# Antibody Fv variants against aldehyde dehydrogenase

The target was aldehyde dehydrogenase from *Aphanothece sacrum*.

Target sequence: MAQISNEILITILTIYRQLLELINEAKATESQILEQFGETEITLIVLEELQNIVERMRNSYSRLNTLLLRIAEAQPIADAATLELLIKSIEQAQGNLASSLATIQESKRDTGLL

Starting Fv, numbered sequentially along each chain: VH: EVQLVESGGGLIQPGGSLRLSCAASGLTFSKSSMSWVRQAPGKGLEWVSVINRRGSTLYADSVKGRFTISRDNSKNTLYLQMNSLRAEDTAVYYCARTDRGLSSWGQGTLVTVSS VL: DIQMTQSPSSLSASVGDRVTITCQASQDIKRFLNWYQQKPGKAPKLLIYDAKKLHTGVPSRFSGSGSGTDFTFTISSLQPEDIATYYCQQMRGSPSTFGQGTRLEIK

Folding the sequences together gives this model.
Amino acid sequence: MAQISNEILITILTIYRQLLELINEAKATESQILEQFGETEITLIVLEELQNIVERMRNSYSRLNTLLLRIAEAQPIADAATLELLIKSIEQAQGNLASSLATIQESKRDTGLL
Amino acid sequence: EVQLVESGGGLIQPGGSLRLSCAASGLTFSKSSMSWVRQAPGKGLEWVSVINRRGSTLYADSVKGRFTISRDNSKNTLYLQMNSLRAEDTAVYYCARTDRGLSSWGQGTLVTVSS
Amino acid sequence: DIQMTQSPSSLSASVGDRVTITCQASQDIKRFLNWYQQKPGKAPKLLIYDAKKLHTGVPSRFSGSGSGTDFTFTISSLQPEDIATYYCQQMRGSPSTFGQGTRLEIK
Repeated sequence: MAQISNEILITILTIYRQLLELINEAKATESQILEQFGETEITLIVLEELQNIVERMRNSYSRLNTLLLRIAEAQPIADAATLELLIKSIEQAQGNLASSLATIQESKRDTGLL
Repeated sequence: EVQLVESGGGLIQPGGSLRLSCAASGLTFSKSSMSWVRQAPGKGLEWVSVINRRGSTLYADSVKGRFTISRDNSKNTLYLQMNSLRAEDTAVYYCARTDRGLSSWGQGTLVTVSS
Repeated sequence: DIQMTQSPSSLSASVGDRVTITCQASQDIKRFLNWYQQKPGKAPKLLIYDAKKLHTGVPSRFSGSGSGTDFTFTISSLQPEDIATYYCQQMRGSPSTFGQGTRLEIK
């Protein structure tokens, strides 16, 4: 772990919290839509959008976790390619978080939950 | 470039059965919702059915119990099984990708139910 | 079922005219209304979704407005290629339903 700065590690832990929070918000929104509106053509579409968000968030979590564990296990140090993949994966996760939050908010407006 | 191609239409007697197919390309089919819409000759559009990626379905009352929508994600193909066909089922049948609207349509396949 | 009533059933207009078609729902459908164009012998084409959002590649002369039960579709300057039948569709209720259509012709 001497190969990863504390700043990068804190960034990753912050992303983990945000990914979990967004998964929970998407699942809560899905539950509210099913309970309040049932299944119609538009609610089936909104549920699929929320499920896609959960899938993307899970994938981002798994990718970051896999790379972080590989770095922690590497001896004598992790190679530069693995570290570059980690930085790229951080940037991708941040972009996915921003776009997914916007989508959840739009879904709530569209179904009248906001 | 979403492309949807319907097939399986034709002439059938009342009471008969027919299965329509819709071959899809240019989209991630397994993550898409899909619909059937029909149009009787010289008439307007009538929604028939929708299926989401999880296999949940909805049907128009006029076809409920007689028609079954299904999908095969390994073949990127949507199906409509039509049983107990009636003269009023005569129409061009379109498949469509279902988003906040019916965003992509096939060119349709004609089903004629006549004695 | 939610009934969708389009007005007028048909109209003729000249190139360059502003054309307006209305659609009324029998129940509140919020903004879950779409507009389609169908040219003779062709499949329908999505123009507008969520009452007012232009589908990708649709010319800006097409627009939509409204919410609740009353909706309007407008062509700001009619072009010869706009000869078609236009349909509204609601997706809020089950079953989803279309209006009866509006046939647009050029004088």

All structures and binding outcomes were computed, and none was measured in an assay.

## 1. VH L58K and R100G

VH Leu58 lay against target Glu39, Thr40 and Leu44, while VH Arg100 formed salt bridges with target Glu49 and Asp110. The L58K/R100G variant was predicted to bind more weakly than the starting design. No reliable pose emerged, but lost packing or charge pairing may have contributed.

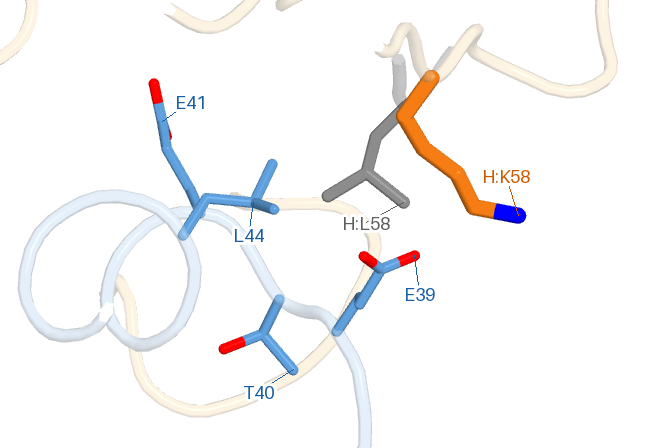
VH L58K overlaid on the earlier pose, with the old side chain gray, the new one orange and target Glu39, Thr40 and Leu44 blue. Throughout, dashed lines are the polar contacts of just the one model drawn; the text counts only contacts that most of the models share.

## 2. VL R92Y and S96W

VL Arg92 touched target Phe37 and hydrogen-bonded through its backbone to Thr40; VL Ser96 hydrogen-bonded to target Glu41. Carrying R92Y and S96W, the Fv fell far below the start in predicted binding. Its placement was uncertain, though tryptophan may have crowded the site around target Glu41.

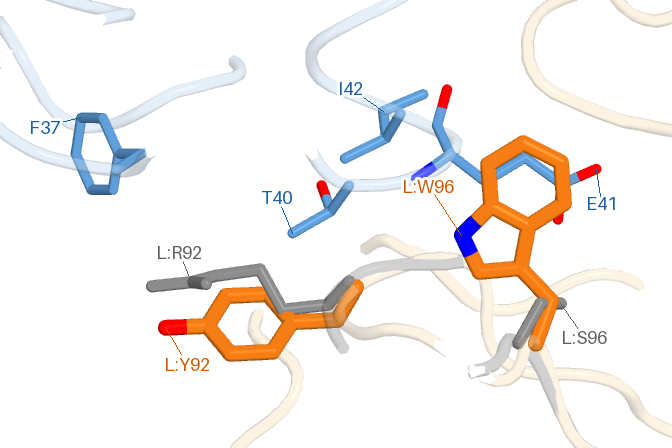
VL R92Y and S96W overlaid on the earlier pose, near target Phe37, Thr40 and Glu41.

## 3. VH R100G and VL M91L

R100G replaced the salt-bridging VH arginine, and M91L changed VL Met91, which rested on target Glu41 and Ile42. Modelling suggested looser binding than at the start. Without a dependable pose, lost charge pairing remained only a plausible cause.

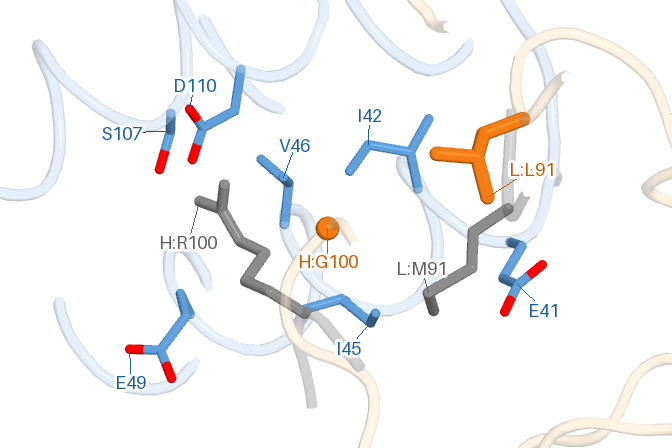
VH R100G and VL M91L near target Glu41, Ile42, Glu49 and Asp110.

## 4. VH R100G and VL F32Y

VH R100G was next paired with F32Y at VL Phe32, whose ring covered target Ile42, Asp110 and Thr111. Against the start, predicted binding was weaker, and the pose was unresolved. The recurring loss of VH Arg100 suggested that its charge mattered, although no variant isolated it.

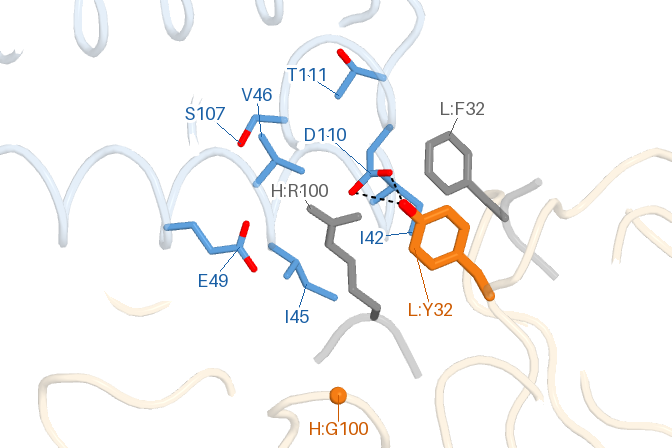
VL F32Y and VH R100G near target Ile42, Glu49, Asp110 and Thr111.

## 5. VH R100T and VL Q89R

R100T neutralised VH Arg100, while Q89R added charge at VL Gln89, which only grazed target Glu41. This Fv was predicted to underperform the starting design. It could not be placed reliably, but the new arginine apparently did not make up for the old one.

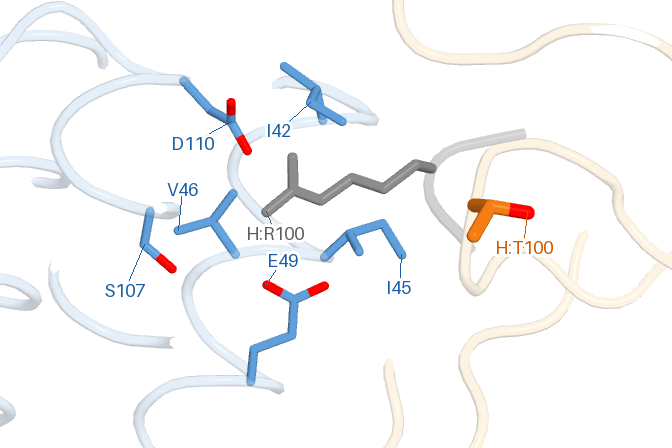
VH R100T overlaid on the earlier pose, near target Glu49 and Asp110.

## 6. VL R92L and S94N

R92L replaced the VL arginine lying on target Phe37, and S94N altered VL Ser94, at the fringe of target Glu39 and Thr40. The modelled complex suggested much tighter binding than at the start, making this the best design so far.

VL Leu92 kept the earlier contacts and added target Ile42, while the VL Met91 backbone gained a hydrogen bond to target Thr40. VL Asn94 stayed peripheral. Leucine probably suited this hydrophobic patch, although the mutations were not separated.

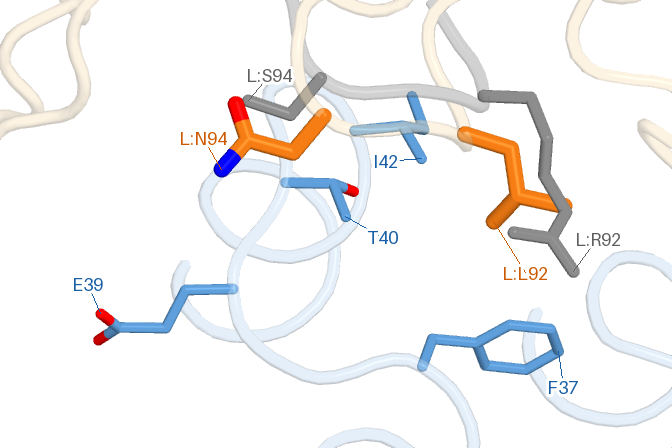
VL R92L and S94N near target Phe37, Glu39, Thr40 and Ile42.

## 7. VH S56T and VL R31I

VH Ser56 scarcely reached target Leu44, and VL Arg31 formed a salt bridge with target Asp110. The S56T/R31I variant was predicted to bind more tightly than variant 6, and both mutations were carried forward. VH Thr56 now packed against target Leu44, and VL Ile31 against target Asp110, so added nonpolar contact may have outweighed the lost salt bridge.

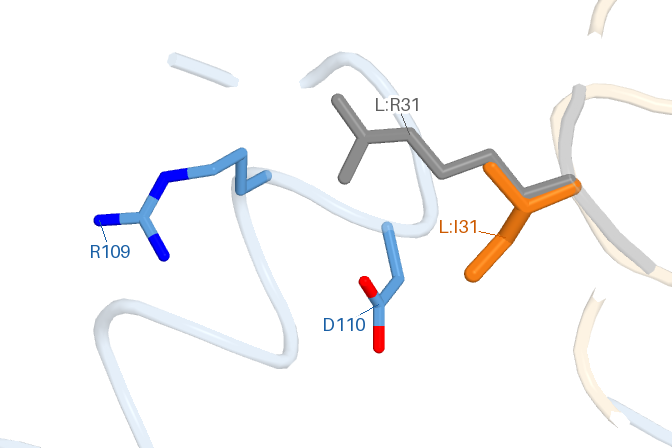
VL R31I near target Arg109 and Asp110.

## 8. VL Q89Y and L92Y

VL Gln89 by now hydrogen-bonded to target Glu41, and VL Leu92 spanned target Phe37 and Ile42. With Q89Y and L92Y, the Fv underperformed variant 7 in predicted binding. VL Tyr89 kept the hydrogen bond, but VL Tyr92 missed target Ile42, and VL Lys30 and Met91 also lost contacts. The larger rings may have disturbed their neighbours.

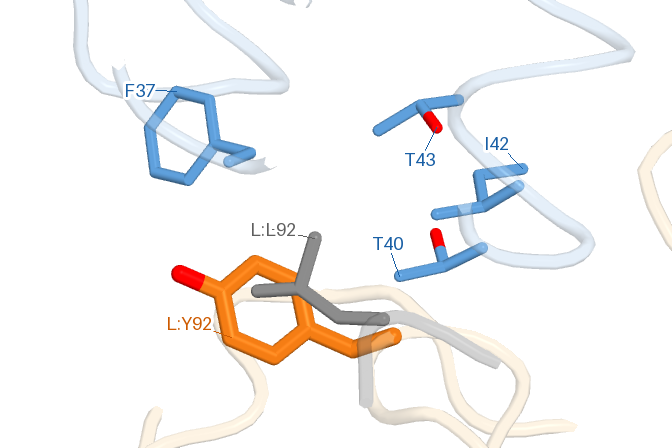
VL L92Y near target Phe37, Thr40 and Ile42.

## 9. VL K30Y and F32V

VL Lys30 lay on target Phe37 and Thr111, and VL Phe32 on target Ile42, Asp110 and Thr111. The model suggested that K30Y with F32V greatly loosened binding relative to variant 7. VL Tyr30 hydrogen-bonded to target Gln36, but VL Val32 traded target Asp110 and Thr111 for Leu113, and VH Arg100 lost its bridge to target Asp110. The phenyl ring may have supported that arrangement.

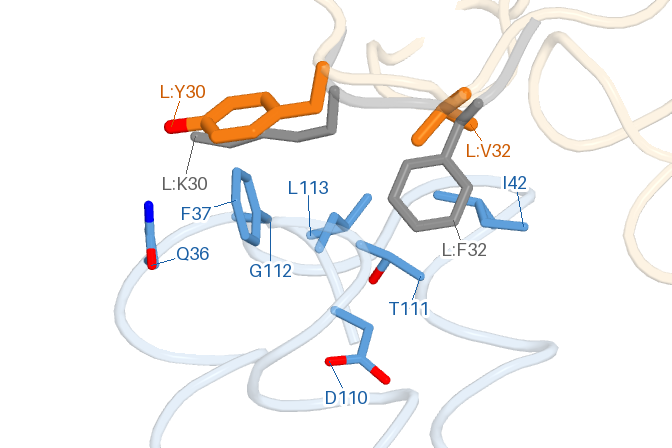
VL K30Y and F32V near target Gln36, Phe37, Ile42 and Asp110.

## 10. VL I31R and M91A

VL Ile31 touched target Asp110, and VL Met91 contacted target Thr40, Glu41 and Ile42. The I31R/M91A variant was predicted to bind about as well as variant 7, which was retained. VL Arg31 restored its salt bridge and VL Ala91 kept the backbone bonds, but VH Ser35, Trp47 and Val50 lost contacts with target Glu41. Gains and losses may have cancelled.

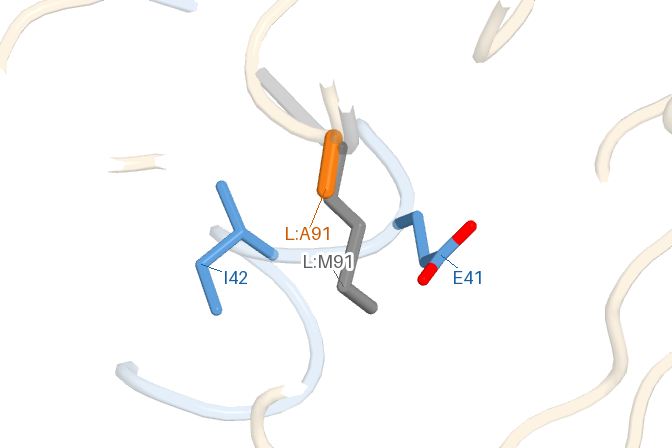
VL M91A near target Glu41 and Ile42.

## 11. VL F32L and N94T

F32L replaced the VL ring over target Ile42, Asp110 and Thr111, and N94T changed the peripheral VL Asn94. This Fv fell far short of variant 7 in computed binding. VL Thr94 remained marginal, while VL Leu32 and VH Arg100 both lost target Asp110. VL Lys53 bridged to it instead, apparently without compensating. As in variant 9, an aliphatic side chain seemed a poor substitute for the ring.

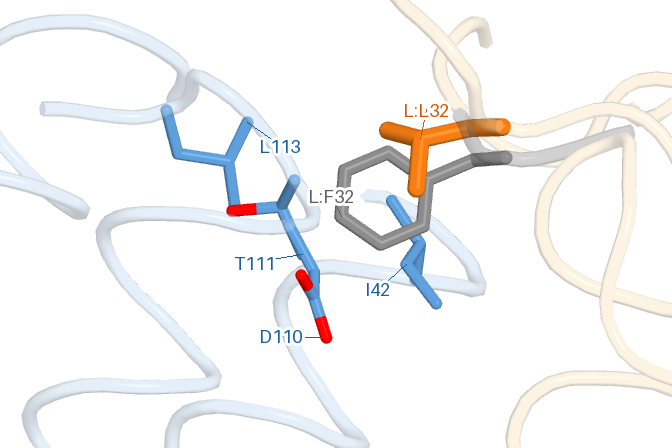
VL F32L near target Ile42, Asp110 and Thr111.

## 12. VH R54H and VL K30L

In the best design so far, VH Arg54 only brushed target Glu48 and Gln51, while VL Lys30 rested on target Phe37 and Thr111. The modelled complex suggested that R54H with K30L tightened binding, and both were kept.

VH His54 hydrogen-bonded to target Gln51, although VH Asn52 lost its bond to target Glu48. VL Leu30 preserved the packing without a charge. The new bond, the better hydrophobic match or both could have helped.

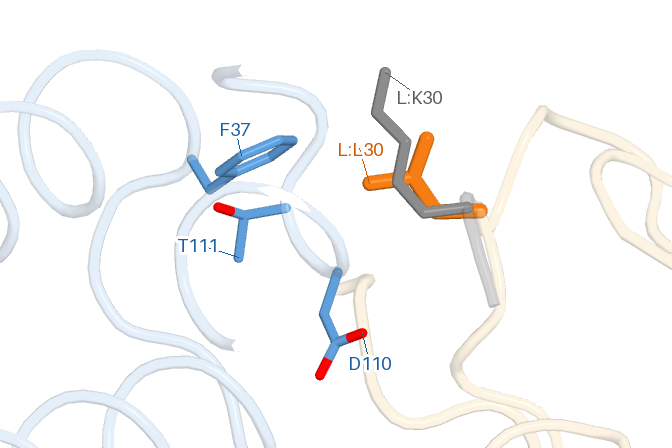
VL K30L near target Phe37 and Thr111.

## 13. VH T98R and VL M91A

VH Thr98 sat against target Glu41 and Ile45, and VL Met91 against target Glu41 and Ile42. Compared with variant 12, T98R/M91A was predicted to bind more weakly. VH Arg98 formed a salt bridge with target Glu41, on which VL Ala91 no longer packed. Crowding or lost packing may have cost more than the charge pair returned.

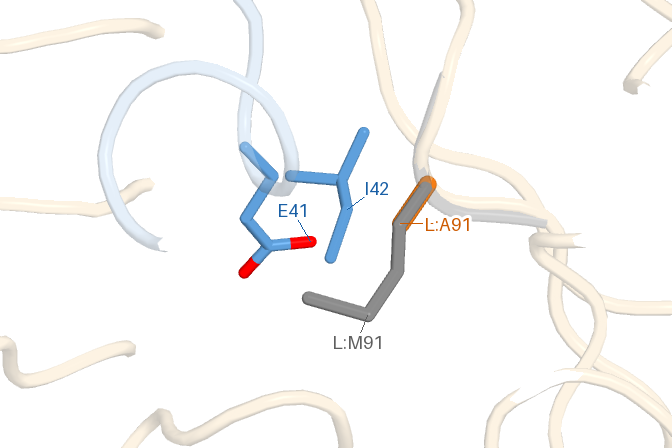
VL M91A beside target Glu41 and Ile42.

## 14. VH T98L and VL K53N

T98L enlarged the VH threonine touching target Glu41 and Ile45, and K53N replaced VL Lys53, which paired with target Glu106. The resulting Fv was predicted to underperform variant 12. VH Leu98 kept the same partners, whereas VL Asn53 made no lasting contact, so the missing salt bridge was a possible cause.

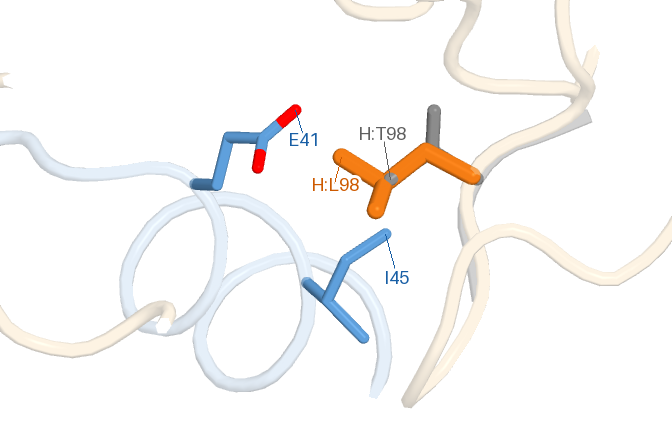
VH T98L near target Glu41 and Ile45.

## 15. VH L58Y and T98W

L58Y and T98W placed rings at VH Leu58, on target Glu39, Thr40 and Leu44, and VH Thr98, on target Glu41 and Ile45. Modelling suggested far looser binding than for variant 12. No trustworthy pose was obtained, leaving excess bulk as a conjecture.

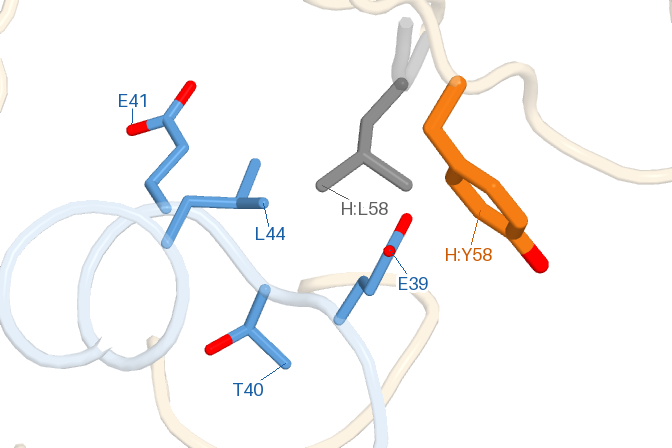
VH L58Y near target Glu39, Thr40 and Leu44.

## 16. VH S33G and VL S96P

VH Ser33 hydrogen-bonded to target Glu48, and VL Ser96 to target Glu41. The S33G/S96P variant was predicted to bind much more weakly than variant 12. Both bonds disappeared, as did that from VL Gln89 to target Glu41. Removing the hydroxyls probably left these carboxylates short of donors.

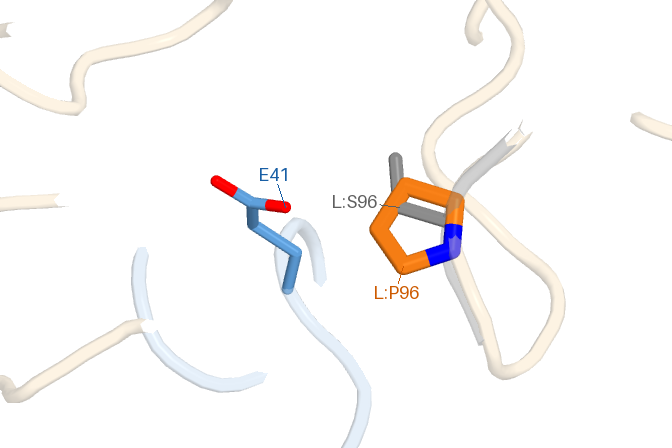
VL S96P beside target Glu41.

## 17. VH L58K and T98Q

L58K changed the VH leucine on target Glu39, Thr40 and Leu44, and T98Q the VH threonine on target Glu41 and Ile45. This Fv greatly underperformed variant 12 in predicted binding. VH Lys58 engaged only target Glu39. VH Gln98 kept its packing, but target Glu41 lost hydrogen bonds from VH Ser35 and VL Gln89, suggesting that the longer side chains disturbed its surroundings.

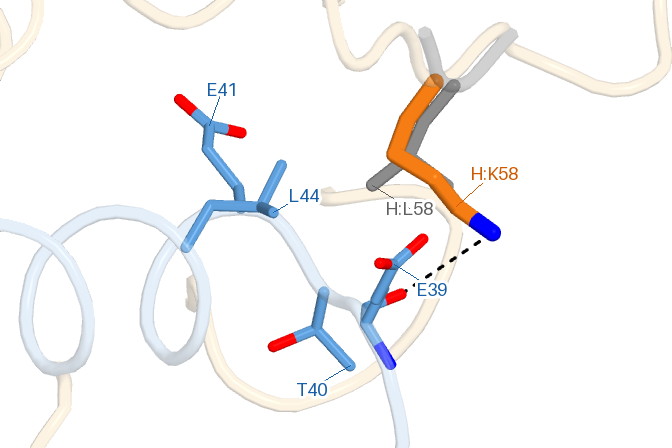
VH L58K near target Glu39, Thr40, Glu41 and Leu44.

## 18. VH L58V and VL K53R

L58V shortened the same VH leucine, and K53R replaced the VL lysine paired with target Glu106. The model suggested little change in binding, and variant 12 was retained. VH Val58 touched only target Glu39, and VL Arg53 hardly reached target Glu106. The contacts did not explain why these losses were tolerated.

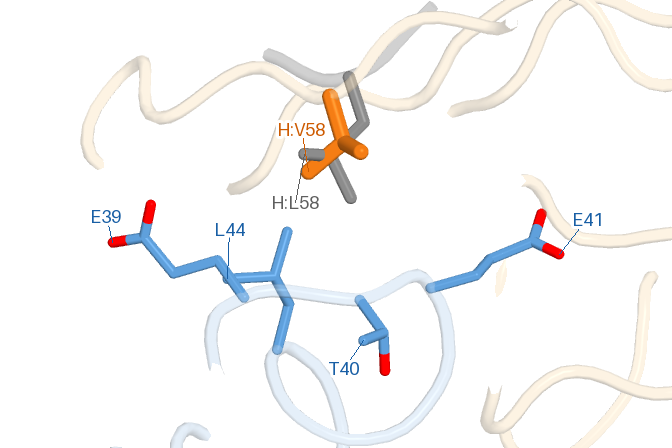
VH L58V near target Glu39, Thr40 and Leu44.

## The final design and the target's preferences

Variant 12 was the best overall, with a confidently modelled interface and far better predicted binding than the start. It carried VH R54H and S56T with VL K30L, R31I, R92L and S94N.

Final sequence: VH: EVQLVESGGGLIQPGGSLRLSCAASGLTFSKSSMSWVRQAPGKGLEWVSVINRHGTTLYADSVKGRFTISRDNSKNTLYLQMNSLRAEDTAVYYCARTDRGLSSWGQGTLVTVSS VL: DIQMTQSPSSLSASVGDRVTITCQASQDILIFLNWYQQKPGKAPKLLIYDAKKLHTGVPSRFSGSGSGTDFTFTISSLQPEDIATYYCQQMLGNPSTFGQGTRLEIK

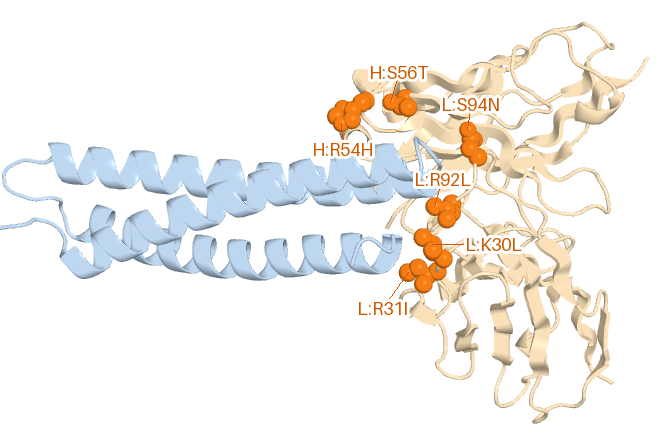
The final complex, with the target pale blue, the binder pale orange and side chains that differ from the start as orange spheres.

Because mutations came in pairs, preferences at single positions remained inferences. The predictions favoured keeping target Glu41 surrounded by hydrogen-bond donors: VH Ser35 and Trp47, and VL Gln89 and Ser96. They also favoured polar partners for target Glu48 and Gln51 at VH 33 and 54, arginine at VH 100 for target Glu49 and Asp110, and phenylalanine at VL 32.

Although the site was acidic, the predictions preferred aliphatic to basic side chains at VL 30 and 92, around target Phe37, while VL 31 accepted either. Along target Leu44 and Ile45, they favoured threonine at VH 56 and 98 and leucine or valine at VH 58. They disfavoured variants that enlarged VH Thr98, put lysine or tyrosine at VH 58, or replaced VH Arg100, VL Phe32 or VL Ser96.